# Reading the interface between a minibinder and a PEBP family protein

We begin with a 65-residue minibinder that lays two helices and their connecting loop against its target, a PEBP family protein, at a site made mostly of loops.

Here is the target: MSLDRPEHPDPYSLLPQVPSLQVTSESFSDGDALPDAQVFDDWGMTGGNTSPQLSWSGAPEGTTSYIVTCFDPDAPTPSGWWHWLLVGLPADTTSLPAGAGSGTDLPEGAFQVRNDFGNKRYDGAAPPAGDGPHRYMFAVQAIGGEPLGLDDSASAAATMGTAVGQILARGVITATFEVPAS

And here is the starting design: LSEEFFEANEPEVEYFRAWYRLLERRYGAGPFDENELRMMKISAKQVLGVDTEEEFQQLLERLKQ

Structure prediction before any mutation:
Amino acid sequence: MSLDRPEHPDPYSLLPQVPSLQVTSESFSDGDALPDAQVFDDWGMTGGNTSPQLSWSGAPEGTTSYIVTCFDPDAPTPSGWWHWLLVGLPADTTSLPAGAGSGTDLPEGAFQVRNDFGNKRYDGAAPPAGDGPHRYMFAVQAIGGEPLGLDDSASAAATMGTAVGQILARGVITATFEVPAS
Amino acid sequence: LSEEFFEANEPEVEYFRAWYRLLERRYGAGPFDENELRMMKISAKQVLGVDTEEEFQQLLERLKQ
């Protein structure tokens, strides 16, 4: 049975088109089921609550930093659900190890913005039972131009709204996760 | 929560009413999924300062109307 609510469009299709980055992960391939390590570790979930490994290439000239995010557009809210926002990665960054979203050991100048769980970290998938598969969209976005003027007090929406005009390129790798109806 | 609270926070309350309507479409009159209510509760604390279970239940009753 399909749900009575409309499916969310691809959120990145609603933004200005930019060149692609190539993004891969040792944790999963694009379109795969999200590994247990990336599932939330509370709310009845018994996952690892660990951000995936990410690697990327193809950043344009003029890239001064990166933003890495995880967004669930299928969450049953008017605004989706932000699982991770990591801002200010240095321009020479090309990968993040699994667990980079733990809230420690970030490169100088990088910071995490409060996710929709209320934490400045990665928090894993916890979709409602019986809601079908949700997309967990991991985006790496190359930022150019002048410094964004952000710090870790910004909301997720304000962070991405501030960055949107300075995104030079984007790569997205998506995993899905579903909790069966009980 | 007072009528003054709901009047002072009308745009935010309407956001939560829209969310409540999404839950109603899926579950009817209820019961709503526990994790979806946790999501709403977290957001209500951050957006409206709704800090206690009692306040959250008062919010839900208002949103039902």

From the binder's first helix, Tyr15, Trp19 and Leu22 cover the target's stretch from Pro76 to Ser79, while Arg26 forms a salt bridge with target Asp131. Binder Asp33, in the loop, rests on target Pro128. On the second helix, Glu36 meets target Pro76 and Pro128, and the binder's Asn35, Arg38, Met39 and Ile42 gather around target Trp43.

Every structure and binding outcome here comes from computation, with nothing measured. We compare each variant with the incumbent, the best design up to that point.

## The loop and its flanks

With D33P in place, predicted binding is weaker than for the incumbent, our starting design. The aspartate lies against target Pro128, but the variant cannot be placed reliably, so we have no new contacts to explain the loss.

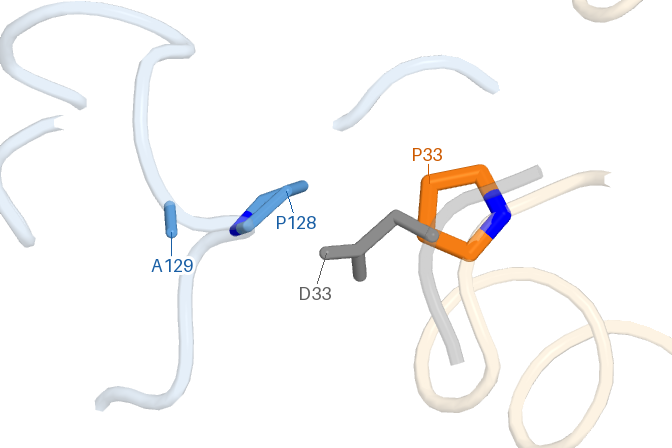
D33P beside target Pro128 and Ala129, with the old side chain in gray, the new one in orange and target residues in blue. These views use one predicted model apiece and draw its polar contacts as dashes; the description keeps to bonds found in a majority of the models.

The R25K variant is predicted to bind about as strongly as the incumbent. Neither side chain keeps a lasting hold on the target from this spot on the first helix, which probably explains the indifference. A tie leaves the incumbent in place.

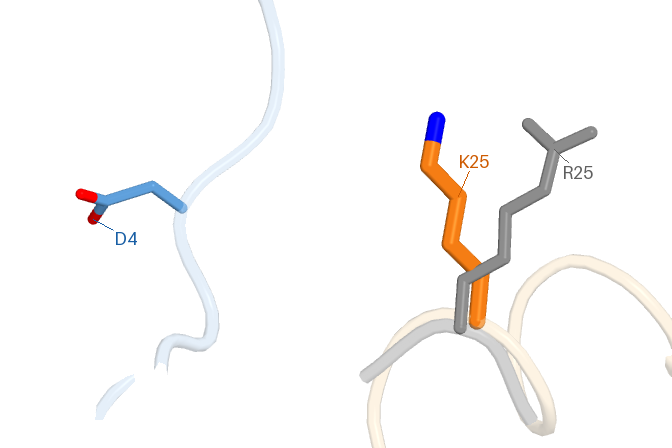
R25K, shown with target Asp4.

When R26F is applied, binding is expected to weaken. The arginine pairs with target Asp131, and phenylalanine has no charge to offer. Losing that salt bridge is a plausible cause, although the variant's position on the target is uncertain.

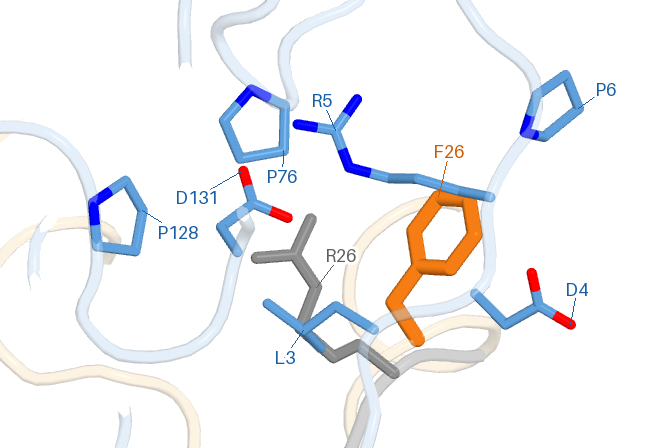
R26F among target residues including Arg5, Pro76 and Asp131.

With N35W in place, modelled binding falls below the incumbent's. Binder Asn35, early in the second helix, touches target Trp43 and hydrogen-bonds to its backbone. No dependable arrangement emerges for the variant, but we might suspect that a bulky ring cannot reproduce the small amide's fit.

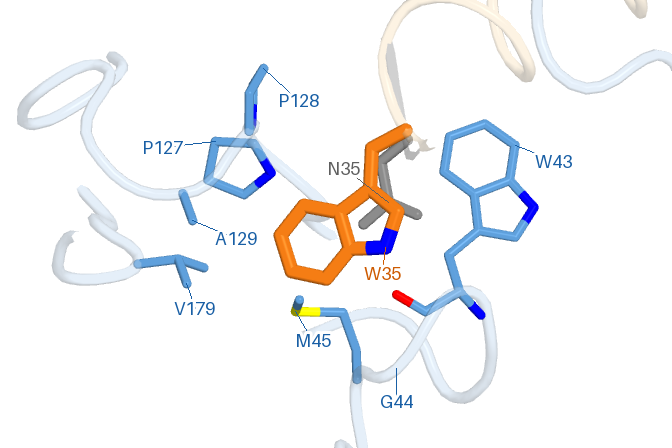
N35W near target Trp43, Gly44, Met45 and Pro128.

The R26K variant is computed to bind about as well as the incumbent. Lysine keeps the salt bridge to target Asp131, while giving up arginine's packing there and its closeness to the like-charged target Arg5. Set beside phenylalanine, this suggests that the positive charge is what counts. Arginine stays.

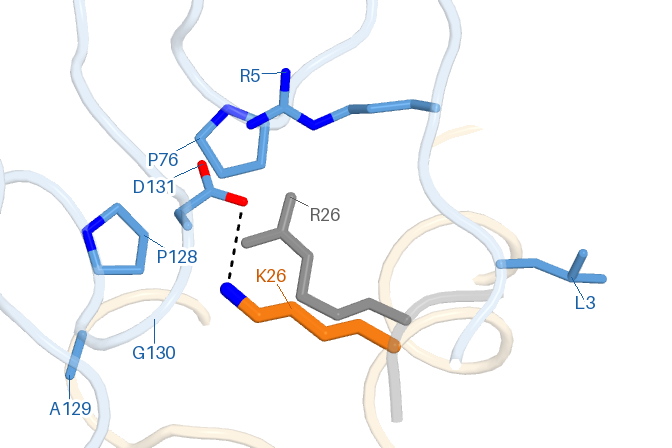
R26K with target Arg5, Pro76 and Asp131.

## The middle of the first helix

When W19E is applied, the predicted association weakens. Binder Trp19 lies across target Thr77 and Pro78 and hydrogen-bonds to the backbone of target Pro76. Glutamate has neither the broad ring nor its hydrogen-bond donor, which may be why the variant finds no convincing placement.

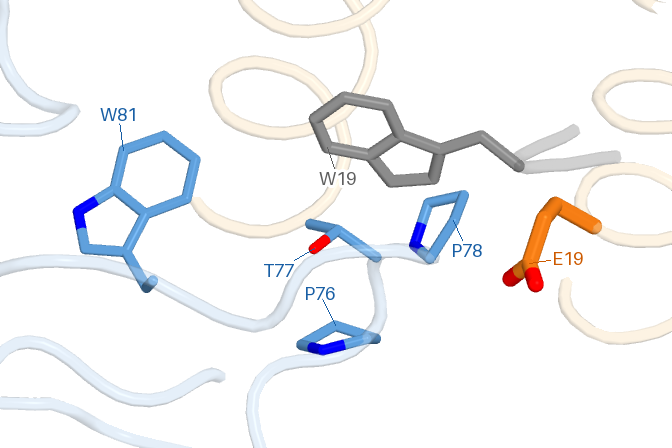
W19E facing target Pro76, Thr77, Pro78 and Trp81.

With A18T in place, computed binding is weaker than the incumbent's. The alanine only grazes target Pro78, and the variant's docking is unresolved, so contacts tell us little. Threonine branches close to the backbone and could crowd this spot or unsettle the helix.

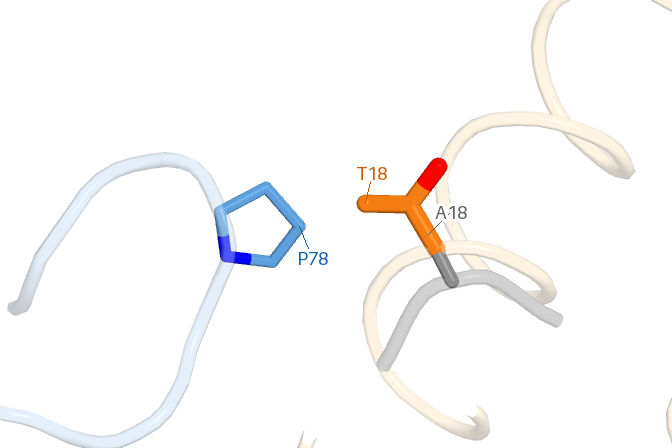
A18T next to target Pro78.

## The two helices around the target's Pro76

The E36A variant is predicted to bind far more strongly, and it replaces the starting design as the incumbent. Glutamate presses against target Pro76 and Pro128, whereas alanine just brushes them. Across on the first helix, binder Leu22 now reaches target Pro76. Binder Arg26 trades its packing on target Asp131 for packing on target Arg5 and a hydrogen bond to the backbone of target Asp74, keeping its salt bridge.

Why would a smaller side chain help? Proline rings offer a carboxylate nothing to replace the water it sheds. Removing that charge and bulk probably lets the neighboring helix settle in.

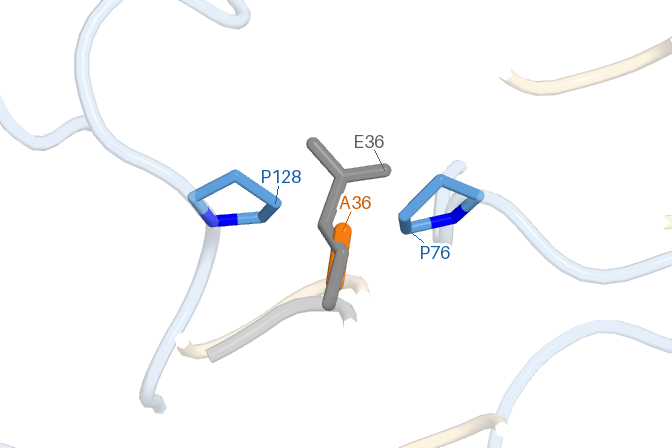
E36A with target Pro76 and Pro128.

When N35M is applied to this new incumbent, binding is expected to weaken. Here the asparagine hydrogen-bonds to the backbones of target Trp43 and Ala126. Methionine loses those bonds, though it touches target Trp43, Met45 and Pro128, and binder Ala36 closes onto target Pro76. Extra nonpolar contact apparently cannot repay the loss of a well-placed amide.

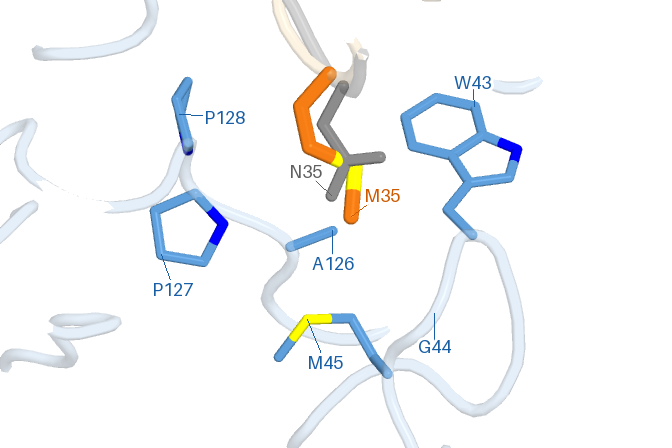
N35M among target Trp43, Met45, Ala126 and Pro128.

With R26D in place, predicted affinity is lower than the incumbent's. Aspartate makes its own salt bridge, to target Arg5, but gives up arginine's links to target Asp131, Pro76 and the Asp74 backbone. Either charge can find a partner here, yet the exchange seems a poor one.

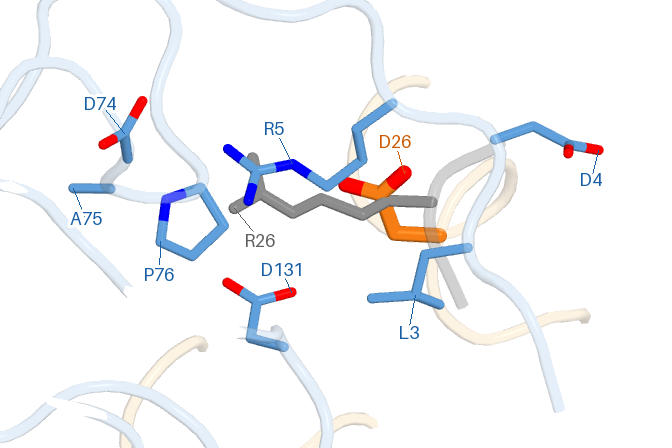
R26D with target Arg5, Asp74, Pro76 and Asp131.

The M39V variant is modelled as binding far less strongly. Binder Met39 extends from the second helix into a largely nonpolar patch formed by target Trp43, Pro76, Thr77 and Trp81. With valine, no trustworthy complex emerges. The short, branched side chain likely cannot fill the space that flexible methionine reaches.

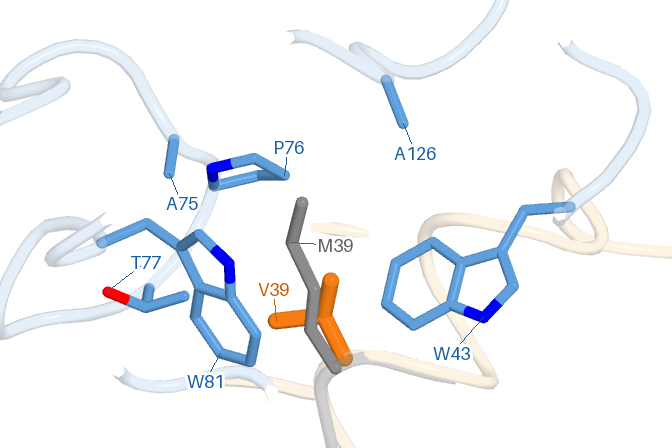
M39V among target Trp43, Pro76, Thr77 and Trp81.

When L22H is applied, predicted binding stays about the same. Leucine sits on target Pro76 and Thr77, while histidine meets target Pro6 instead. The new contact may offset the old ones, or this position may simply contribute little. We keep leucine.

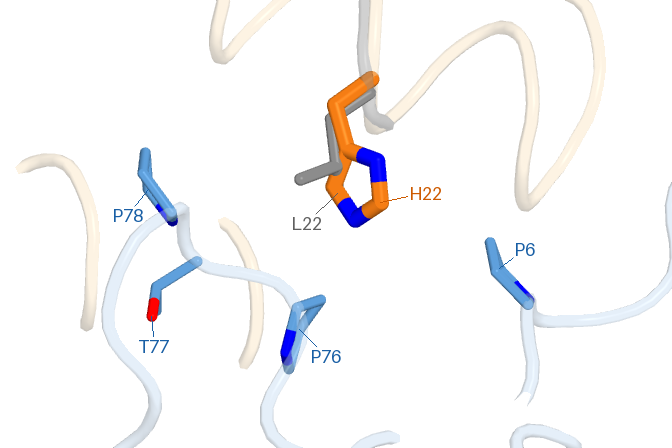
L22H with target Pro6, Pro76, Thr77 and Pro78.

With R26E in place, computed binding drops below the incumbent's. Glutamate pairs with target Arg5, but also brings negative charge close to target Asp131, arginine's former partner. Next door, binder Tyr27 loses its packing on target Pro76 and Asp131, along with its hydrogen bond to the latter. Both acids thus suggest that pairing with the target's aspartate matters more than pairing with its arginine.

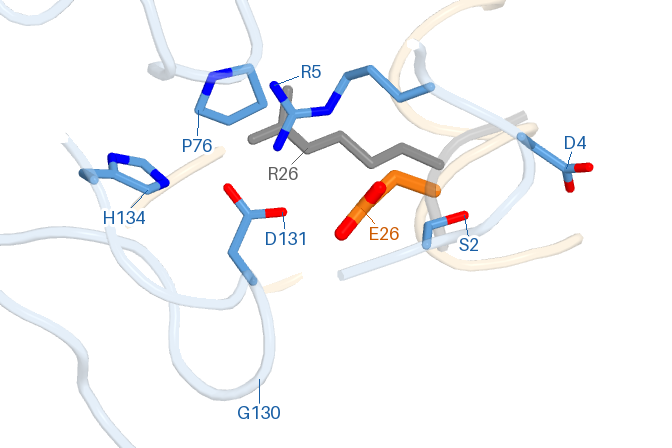
R26E near target Arg5, Pro76, Asp131 and His134.

## The second helix at the target's Trp81 and Phe117

The I42A variant is expected to bind more strongly, and it becomes the incumbent, carrying E36A with it. Isoleucine touches target Trp43, Trp81 and Phe117. Alanine lets go of the first but keeps the others, and binder Gln46 gains a hydrogen bond to the backbone of target Asp116. Trimming the side chain may allow this part of the helix to approach more closely.

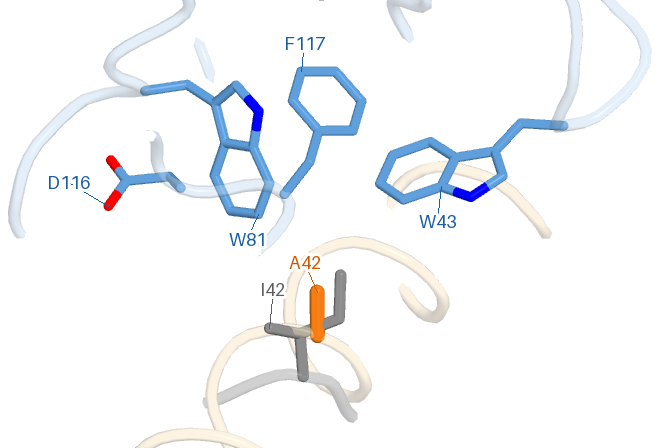
I42A with target Trp43, Trp81, Asp116 and Phe117.

## The loop and first helix against the target's prolines

When D33L is applied, predicted binding weakens sharply. In the incumbent, the aspartate rests on target Pro128 and hydrogen-bonds to the backbone of target Ala129. Leucine makes no consistent contact. Binder Phe32 picks up target Ala129 and Ala181, but binder Leu22 leaves target Thr77 and Pro78, and binder Arg26 loses a backbone-to-backbone hydrogen bond with target Leu3. It looks as though a shift in the loop displaces the first helix.

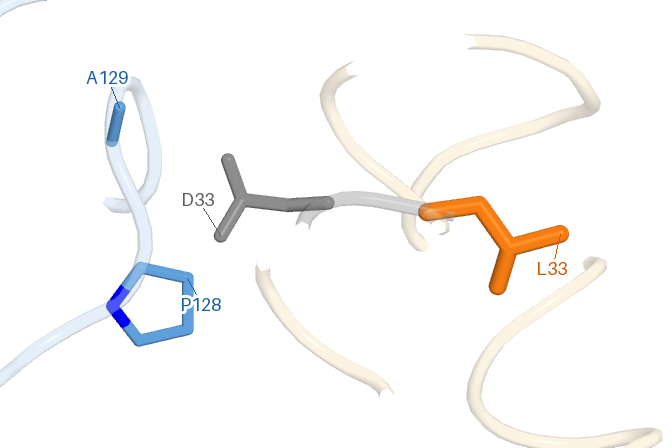
D33L beside target Pro128 and Ala129.

With D33P in place, modelled binding is stronger than for the incumbent, and we carry the substitution forward. Proline stays against target Pro128, though the hydrogen bond to target Ala129 goes. Contacts alone don't explain a gain, but the ring may hold the loop in a useful shape.

Remember that this same substitution fares worse in the starting design. Perhaps a stiff loop helps only once the helices sit as they do with E36A+I42A, though we cannot tell whether one alanine or both make the difference.

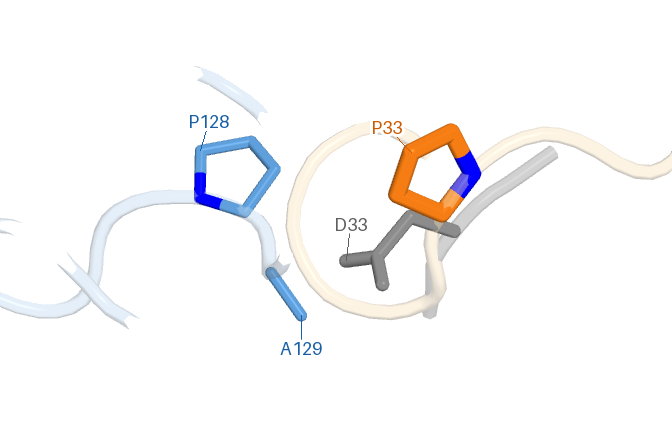
D33P shown with target Pro128 and Ala129.

The L22Y variant is predicted to bind about as strongly as the incumbent, which stays. Tyrosine keeps leucine's contact with target Pro76 and Thr77 and drops the one with target Pro78. Together with histidine, it suggests a tolerant position.

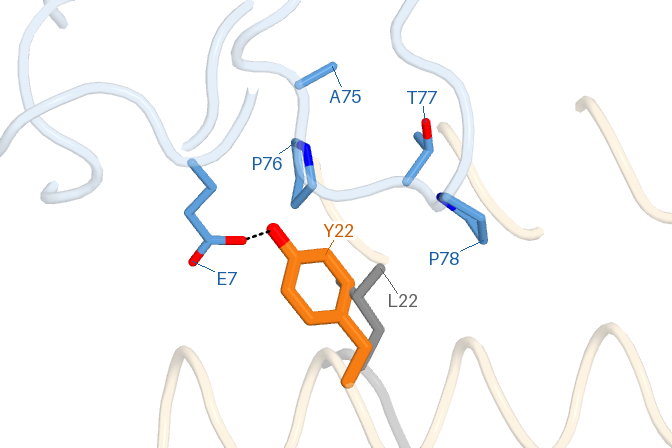
L22Y near target Pro76, Thr77 and Pro78.

## The whole interface

Our best design is D33P+E36A+I42A. It is predicted to bind far more strongly than the start, and its interface is modelled with confidence.

Here is its sequence: LSEEFFEANEPEVEYFRAWYRLLERRYGAGPFPENALRMMKASAKQVLGVDTEEEFQQLLERLKQ

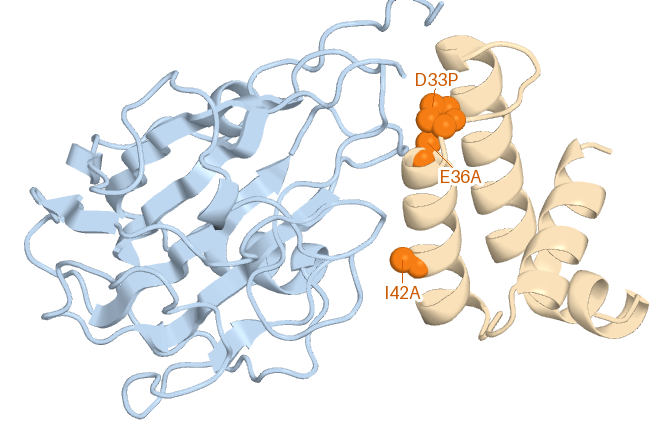
The final complex, with the target in pale blue, the binder in pale orange and the side chains of D33P+E36A+I42A as orange spheres.

So what does this target want? The predictions favor a nonpolar center, with binder Trp19 spread over the target's Pro76 to Pro78 stretch and binder Met39 reaching target Trp43 and Trp81. Around it, they favor specific polar partners: a positive side chain at binder position 26 for target Asp131, and asparagine at position 35 for the backbones of target Trp43 and Ala126. The binder's Tyr15, Leu23, Tyr27, Arg38 and Gln46 also line the interface, though no variant tests them.

The predictions also favor leaving room, with alanine at binder positions 36 and 42 and, once those are present, proline at 33 against target Pro128. Position 22 accepts leucine, histidine or tyrosine, and position 25 takes arginine or lysine.

On the binder, they counsel against threonine at 18, glutamate at 19 or 36, an acid or phenylalanine at 26, leucine at 33, a large nonpolar side chain at 35, and shortening the methionine at 39 to valine.